# What a helix-turn-helix domain asks of a three-helix minibinder

The target is a helix-turn-helix DNA-binding domain protein from Methylobacteriaceae. The binder is a 90-residue bundle of three helices.

Target sequence: MEATTLAKLQTLRTEANSLRDAFDAFAHRLDALITEQTPKDAPPASSDDWKRDDGRLNDQGVAAMEAMFEAGRTVTEIAKEFDITVSAASHRKRIWQAKPAAAR

Starting design: SSEYVDFLRRIATFLDSVREVIDYDEIDFGNRAGYERLVELVDEAAEDAEEAFRYIEDEDADLDELLDLFYKLMDYIFRIHDVIRDLISA

Computed backbone of the complex, before any changes:
């Protein structure tokens, strides 16, 4: 193999590895963004009717949480009640606050 | 977002660079199957990259599907890397 061609191929191999490293960082950021747009599975701590088998809130769980927001309950109280993170409860509060008042 | 487009452009630039080596150096790699595999991979990856560009322009694009497209493209990149590694080692 000619030395110039070998150098070109080695450069391309280095760039492929650089793309791999860049993609790992990019994919983690994109996956985090997707997760923020959808409810995260929370570790189940109790067997209330508010959660699915995968730990996500079912429709009854979402309705109960929204009623607690309407009643003025704090995200810390709701996180404890649903056994989810404060971050997850805060995310749900932002979704609830973004709804038109007629839909709440 | 410009981040998605910027990364896709970087992938497309890589594919163009591989194609230039294929086209201009007229290389007898000593491994005809490896050369033909490289041509096939680059052509398939370029087609998928064009699909990803069109998908990004869709205002209703699903981020999960976009991420799947990027994983598929990166699988092509890893395969191209391995063929190049084997050609260098031959």
């Amino acid at each position: 193999m000619e030395a110039t061609t070998l150098a070109k191929l080695q450069t391309l191999r280095t760039e492929a590895n650089s793309l791999r490293d860049a993609f790992d960082a990019f994919a983690h950021r994109l996956d985090a963004l997707i997760t923020e747009q959808t409810p995260k599975d929370a570790p189940p701590a109790s067997s209330d009717d508010w959660k699915r088998d995968d730990g996500r809130l079912n429709d009854q769980g979402v309705a109960a949480m929204e009623a607690m927001f309407e009643a003025g309950r704090t995200v810390t109280e709701i996180a404890k009640e649903f056994d989810i993170t404060v971050s997850a409860a805060s995310h749900r509060k932002r979704i609830w606050q973004a709804k038109p008042a007629a839909a709440r | 977002s410009s981040e998605y487009v910027d990364f896709l452009r970087r992938i497309a630039t890589f594919l163009d660079s591989v194609r230039e080596v294929i086209d201009y150096d007229e290389i007898d790699f000593g491994n005809r199957a490896g050369y033909e595999r490289l041509v096939e991979l680059v052509d398939e990856a370029a087609e998928d990259a064009e699909e990803a560009f069109r998908y990004i322009e869709d205002e209703d694009a699903d981020l999960d599907e976009l991420l799947d497209l990027f994983y598929k493209l990166m699988d092509y990149i890893f395969r191209i890397h391995d063929v190049i590694r084997d050609l260098i080692s031959a």

The binder lays helices 1 and 3 along the helical region near the target's N-terminus, while helix 2 stays off the surface. From helix 1, F7 sits among the target's L19, A22, F23 and F26, F14 covers L12, E15, A16 and L19, and E3 forms a salt bridge with R29. From helix 3, L67 and F70 reach A27, L30, F23 and F26, and H81 hydrogen-bonds to R13.

Every structure and effect described here is a model's prediction, plausible but not tested in the laboratory. Each trial edits the parent sequence, meaning the best design so far, and a variant replaces it only if it is predicted to bind better.

## The loop before helix 3

Trial 1 combines E57S, D58R, A61P and L66V. The binder with these edits is predicted to outbind the parent sequence, and it becomes the new parent. Positions 57, 58 and 61, at the end of helix 2 and in the loop, touch nothing on the target before or after. On helix 3, V66 gains a contact with the target's L30 that L66 lacked. Proline may also stiffen the loop, but the contacts don't show which edit matters.

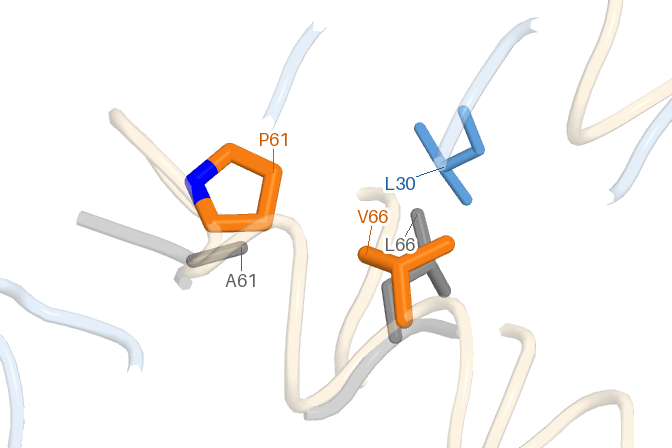
Close-up of L66V and A61P near the target's L30, with the old side chain in gray, the new one in orange and the target's residues in blue. Throughout, dashed lines are the polar contacts of just the one model drawn; the text goes by what most predictions agree on, which may be fewer bonds.

## Helix 3 and the target's phenylalanines

Trial 2 brings L63H, D64E, F70M and I77L, all on helix 3. Seemingly, this variant's affinity for the target is lower than the parent sequence's, as modelled, so the parent stays. H63 keeps the target's I34 but loses L30, and M70 keeps F23 but loses F26. E64 leaves I34, while L77 trades A16 for L19 and R20. The binder also shifts its pose, and the likely cost is lost hydrophobic contact.

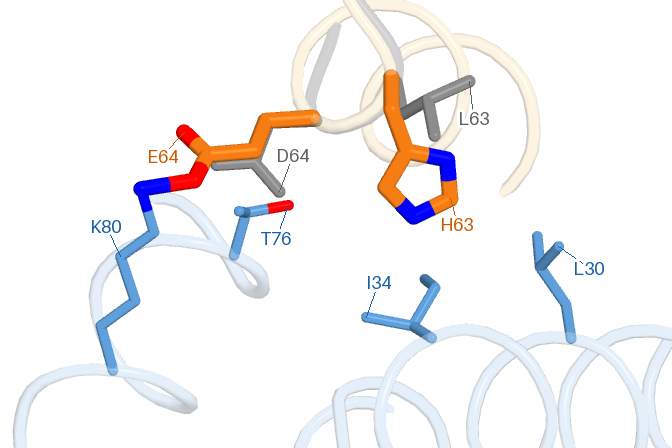
Close-up of L63H and D64E, with the target's L30, I34, T76 and K80.

Trial 3 joins F7R on helix 1 to L67H, Y71F and M74K on helix 3. Relative to the parent sequence, these edits are predicted to weaken the association with the target greatly, and they are dropped. F7 packs on the target's L19, A22, F23 and F26; R7 keeps only F26, hydrogen-bonds to the backbone of A22 and sits near R29. K74 gains a salt bridge with D24. Placing a positive charge in a greasy pocket, close to another positive charge, probably hurts.

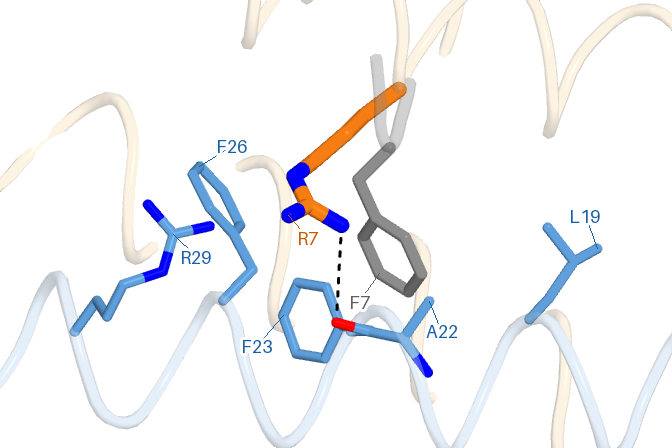
Close-up of F7R beside the target's L19, A22, F23, F26 and R29.

Trial 4 pairs E3M on helix 1 with F70V and R85Y on helix 3. This set is worth a look, because it is predicted to impair binding to the target; the parent stays. M3 still packs on the target's F26 but gives up the salt bridge with R29. V70 holds F23 and loses F26, while Y85 stays on R13. The smaller side chain at 70 may leave the aromatic patch less well covered, though the edits can't be separated.

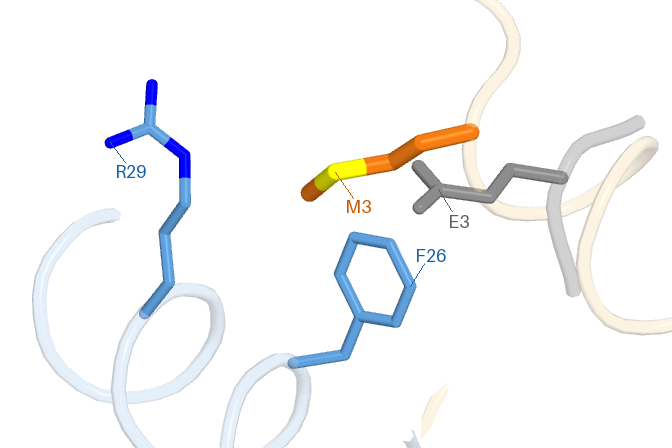
Close-up of E3M, with the target's F26 and R29.

## Helix 1 along L12, E15 and L19

Trial 5 makes E3Q and F14Y on helix 1, D60E in the loop and L87I on helix 3. The binder with these edits is predicted to match the parent sequence, which is kept. Q3 only grazes the target's F26 and R29, so the salt bridge is gone. Y14 keeps all of F14's contacts and adds a hydrogen bond to the backbone of L12. Positions 60 and 87 contribute little either way. Perhaps the gain at 14 offsets the loss at 3.

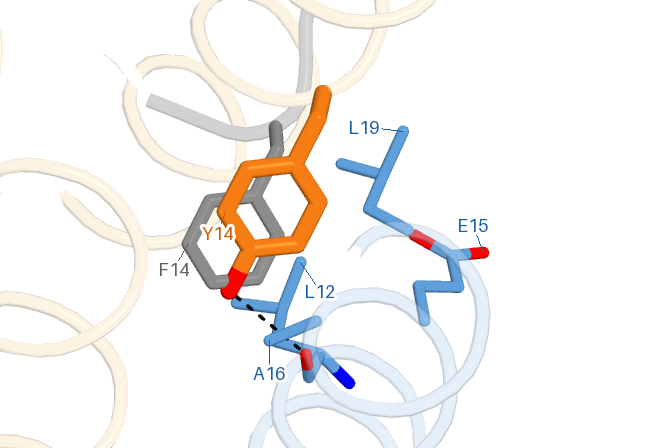
Close-up of F14Y, with the target's L12, E15, A16 and L19.

Trial 6 takes F7I and F14M on helix 1, with D60Y in the loop. Seemingly, the variant's modelled affinity for the target is much lower than the parent sequence's, and it goes no further. I7 keeps the target's F26 but loses L19, A22 and F23. M14 loses L12 and keeps E15, A16 and L19. Y60 touches nothing. Two aromatic side chains leave the interface together, which likely thins the packing.

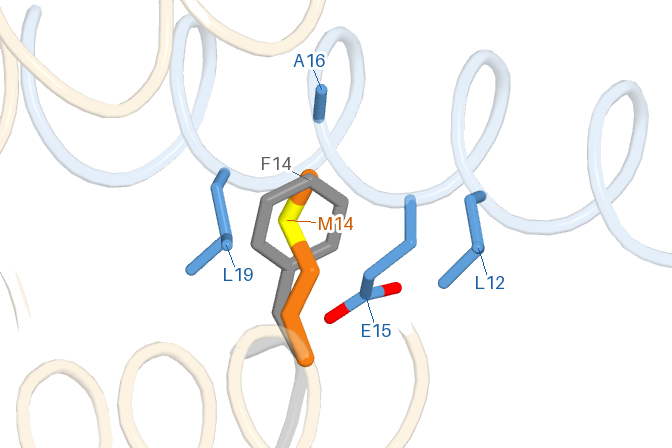
Close-up of F14M, with the target's L12, E15, A16 and L19.

Trial 7 introduces R10F on helix 1, D60N in the loop and L67F on helix 3. Relative to the parent sequence, these edits are predicted to weaken the association with the target, so the parent stands. R10 has a salt bridge with the target's E15 and a hydrogen bond to S18; F10 has neither, packing on L19 and A22 instead. F67 keeps A27 and L30 and adds V86. The lost polar contacts at 10 are a likely cost.

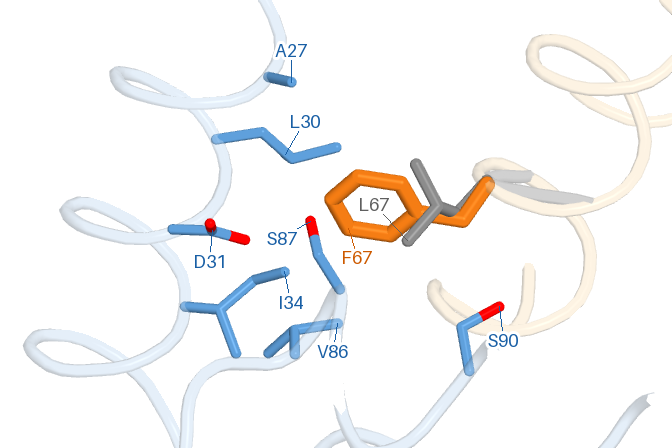
Close-up of L67F, with the target's A27, L30, I34 and V86 among the residues drawn.

Trial 8 combines R10K on helix 1 with L63F and Y71I on helix 3. It is worth a look, because it is predicted to impair binding to the target, leaving the parent unchanged. K10 keeps the positive charge yet only brushes the target's L19 and A22, without the contacts to E15 and S18. F63 and I71 keep their predecessors' contacts. Charge alone, it seems, doesn't replace arginine at 10.

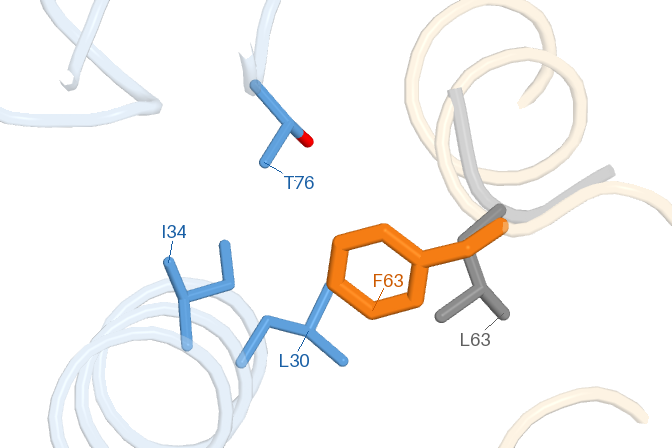
Close-up of L63F, with the target's L30, I34 and T76.

## Residues that face away from the target

Trial 9 changes D28A on helix 1, F53Y on helix 2 and E59P in the loop. The binder with these edits is predicted to outbind the parent sequence, and it becomes the new parent. None of the three positions touches the target before or after. Elsewhere on helix 1, V21 now reaches the target's L9, and Y24 packs on T4 and hydrogen-bonds to it. How the edits lead to this isn't visible in the contacts.

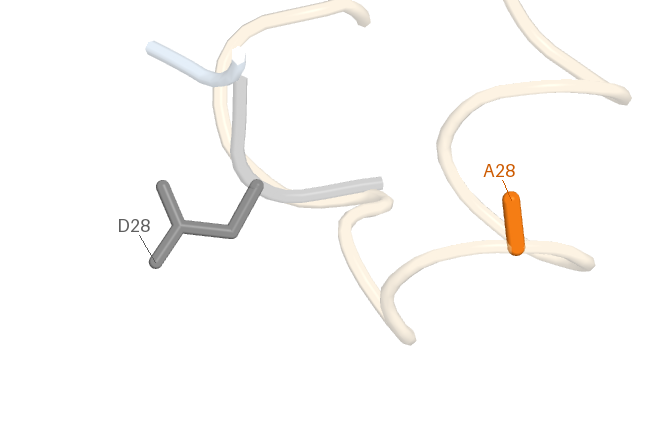
Close-up of D28A, a position with no target residue close enough to be drawn.

## Positions 7, 63 and 64

Trial 10 makes F7L on helix 1 and L63K and D64A on helix 3. Seemingly, the variant's affinity for the target is higher than the parent sequence's, as modelled, and it is carried forward. L7 packs on the target's F26, where F7 had packed on L19, A22 and F23. K63 keeps L30, L33 and I34 but loses Q37, and A64 still grazes I34. Removing an acid beside a greasy isoleucine may help, but the contacts alone don't account for the gain.

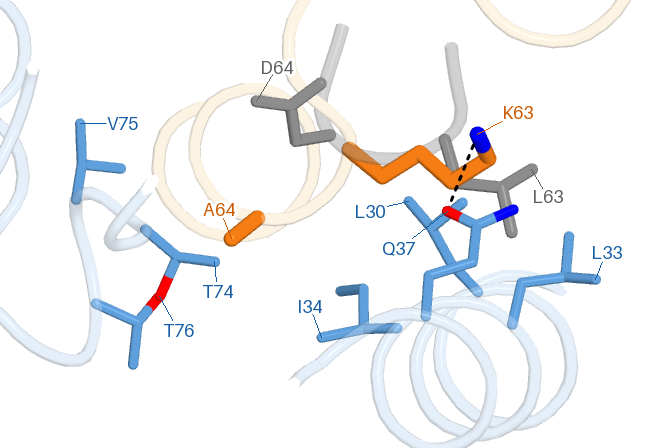
Close-up of L63K and D64A, with the target's L30, L33, I34 and Q37 among the residues drawn.

## The middle of helix 3

Trial 11 sets F14Y on helix 1 beside E51D on helix 2 and F70P and L87F on helix 3. Relative to the parent sequence, these edits are predicted to weaken the association with the target greatly, and they are dropped. Y14 again keeps F14's contacts and hydrogen-bonds to the backbone of the target's L12. F87 gains M1 and L9, but P70 loses F26, and the pose shifts. Proline disfavors a helix, so F70P is the likeliest problem.

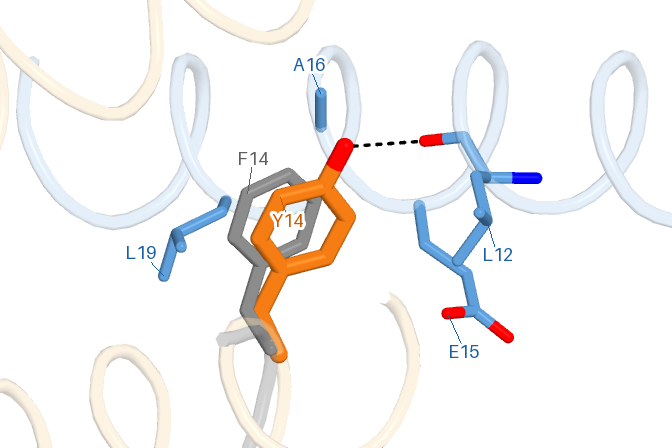
Close-up of F14Y on the changed binder, with the target's L12, E15, A16 and L19.

Trial 12 has S17A and I22L on helix 1 and F78D on helix 3. It is worth a look, because it is predicted to impair binding to the target; the parent remains. D78 keeps its place on the target's R20 and adds a salt bridge. Positions 17 and 22 change little, but the pose shifts and Y24 loses T4. The new salt bridge evidently doesn't make up for the rest.

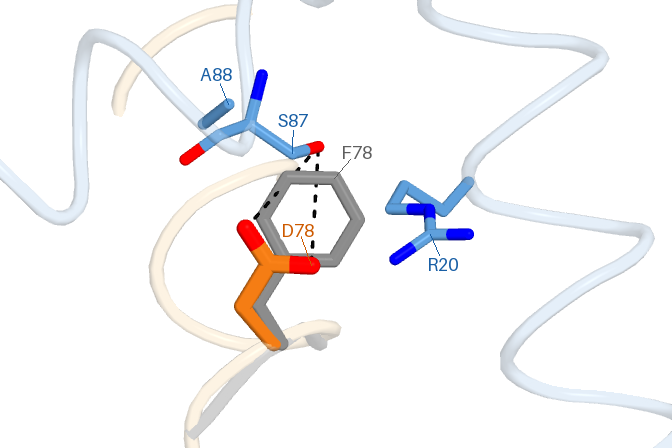
Close-up of F78D, with the target's R20, S87 and A88.

Trial 13 places F70L, Y71H and I77R together on helix 3. The binder with these edits is predicted to fall far short of the parent sequence, which stays. Before the change, F70 packs on the target's F23 and F26, Y71 on F23, and I77 on A16. Afterward the model can't place the new side chains reliably, so their contacts can't be read. A charged arginine in place of a greasy isoleucine is a plausible culprit.

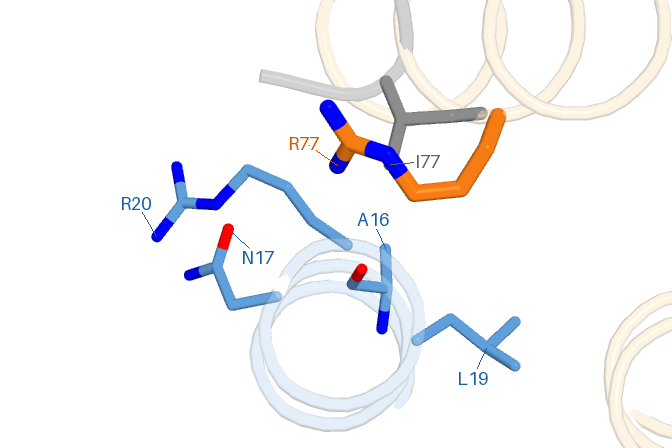
Close-up of I77R, with the target's A16, N17, L19 and R20.

Trial 14 brings R54D and Y55Q on helix 2, and Y71F and K72L on helix 3. Seemingly, the variant's modelled affinity for the target is much lower than the parent sequence's, and it isn't kept. F71 holds the target's F23, and L72 gains R94. Positions 54 and 55 touch nothing, but K63 loses L30 and L33. The direct contacts of the edited residues don't explain so large a drop.

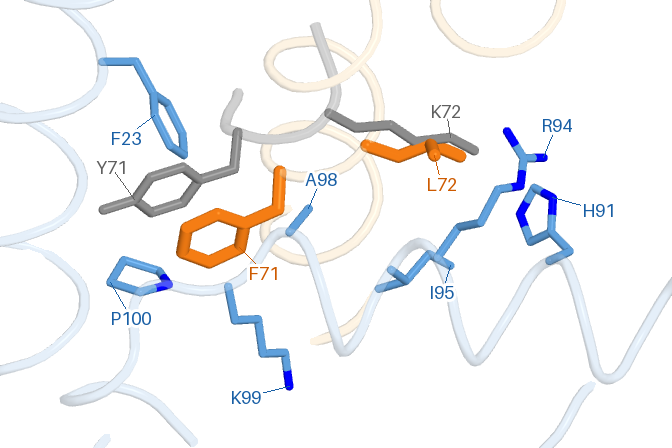
Close-up of Y71F and K72L, with the target's F23, H91 and R94 among the residues drawn.

Trial 15 makes Y71T, H81G and S89N, all on helix 3. Relative to the parent sequence, these edits are predicted to leave the association with the target about the same, so the parent stands. T71 merely skims the target's F23. G81 has no side chain to replace H81's hydrogen bond to R13 or its packing on R13 and A16. N89, like S89, touches nothing. These contacts therefore seem to contribute little.

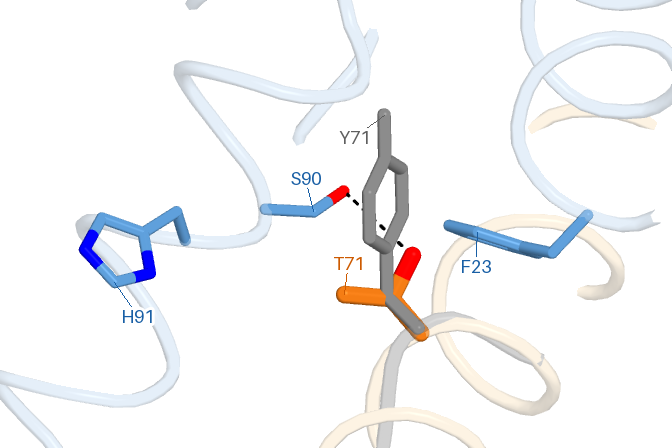
Close-up of Y71T, with the target's F23, S90 and H91.

## Both ends of helix 1, and helix 3 from 64 to 84

Trial 16 joins E3L and Y24R on helix 1 to L67V on helix 3. It is worth a look, because it is predicted to impair binding to the target severely; the parent stays. L3 loses both the target's F26 and the salt bridge with R29. R24 swaps T4 and K8 for T5 and a salt bridge with E2. V67 keeps L30 but loses F23 and A27, probably because it is smaller than leucine.

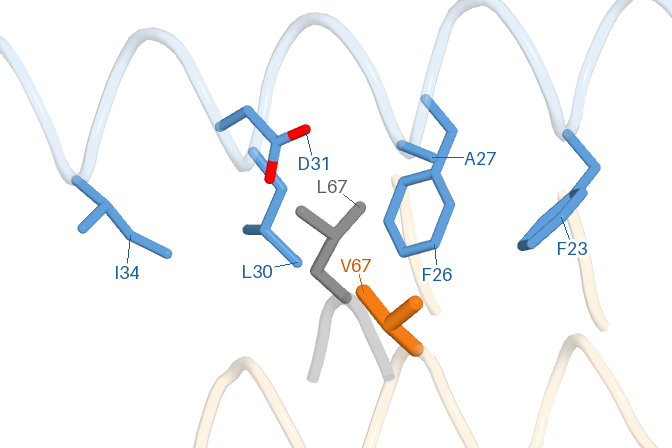
Close-up of L67V, with the target's F23, A27 and L30 among the residues drawn.

Trial 17 combines A64D, D68F and I84W on helix 3. The binder with these edits is predicted to fall far short of the parent sequence, which is kept. D64 packs on the target's I34, F68 gains H91, and W84 retains L9, L12 and R13. Yet the pose shifts, and helix 1 loses V21's contact with L12 and Y24's with T4. The bulk of tryptophan may force that shift.

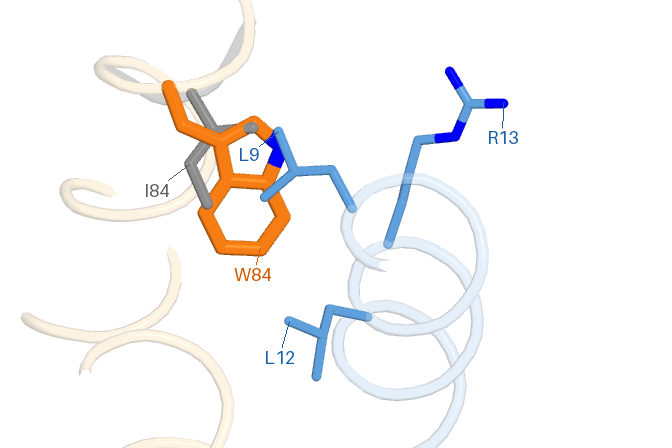
Close-up of I84W, with the target's L9, L12 and R13.

Trial 18 introduces A64G, E65P and L67F on helix 3. Seemingly, the variant's modelled affinity for the target is much lower than the parent sequence's, and it is set aside. F67 keeps the target's F23, A27 and L30 and adds V86. G64 and P65 make no contact, while K63 loses I34 and Y4 loses L30. Glycine and proline both disfavor a helix, which probably outweighs the extra contact.

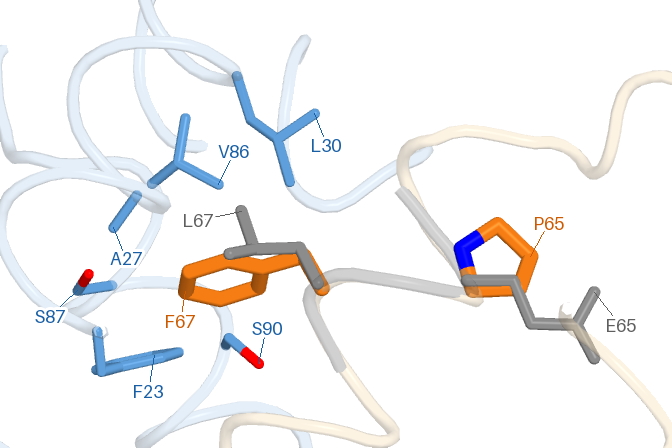
Close-up of L67F and E65P, with the target's F23, A27, L30 and V86 among the residues drawn.

Trial 19 makes R58E in the loop and D68R and H81R on helix 3. Relative to the parent sequence, these edits are predicted to leave the association with the target about the same, so the parent is unchanged. Position 58 still touches nothing, and R68 only skims the target's V86. R81 gives up R13, keeps A16 and hydrogen-bonds to N17, but sits near the like-charged R20. Gains and losses may roughly cancel.

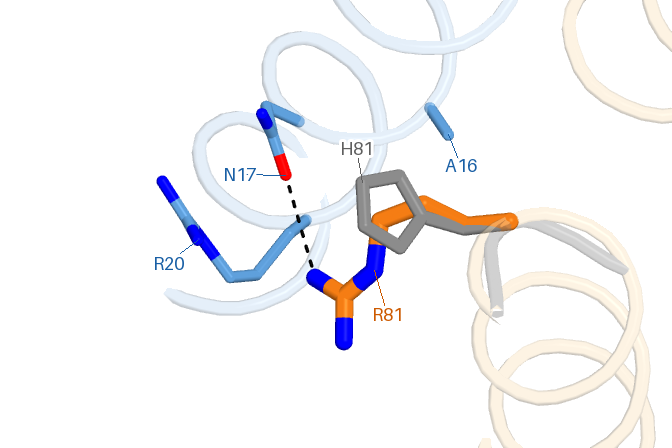
Close-up of H81R, with the target's A16, N17 and R20.

## The best design

The best design is the parent from trial 10, carrying the edits of trials 1, 9 and 10. It is predicted to bind far better than the starting design.

Final design: SSEYVDLLRRIATFLDSVREVIDYDEIAFGNRAGYERLVELVDEAAEDAEEAYRYISRPDPDKAEVLDLFYKLMDYIFRIHDVIRDLISA

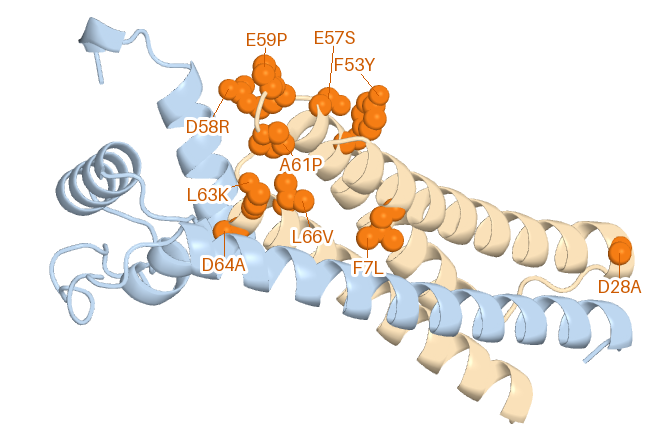
The whole final complex, with the target in pale blue, the binder in pale orange and the side chains that differ from the start as orange spheres.

## What this target wants from a binder

The predictions favor two helices that cover the target's greasy strip from L6 to I34. On helix 3, they favor phenylalanine at 70, against F23 and F26, and leucine at 67, against F23, A27 and L30. Every set that replaced either one is predicted to bind worse, though other edits always came along.

On helix 1, position 7 wants a greasy side chain: leucine is in the best design, while isoleucine and arginine came in much weaker sets. Position 14 suits an aromatic; tyrosine is tolerated in one set. Arginine at 10 looks worth keeping, since neither phenylalanine nor lysine preserved its polar contacts. At 63, lysine can lie along L30, L33 and I34.

Positions 71 and 81 look forgiving, and the salt bridge from E3 to R29 may be dispensable. Prolines at 59 and 61 sit well in the loop, but those at 65 and 70, within helix 3, came with large predicted losses. The predictions also caution against arginine at 7 or 77, and against counting on a new contact to rescue a shifted pose.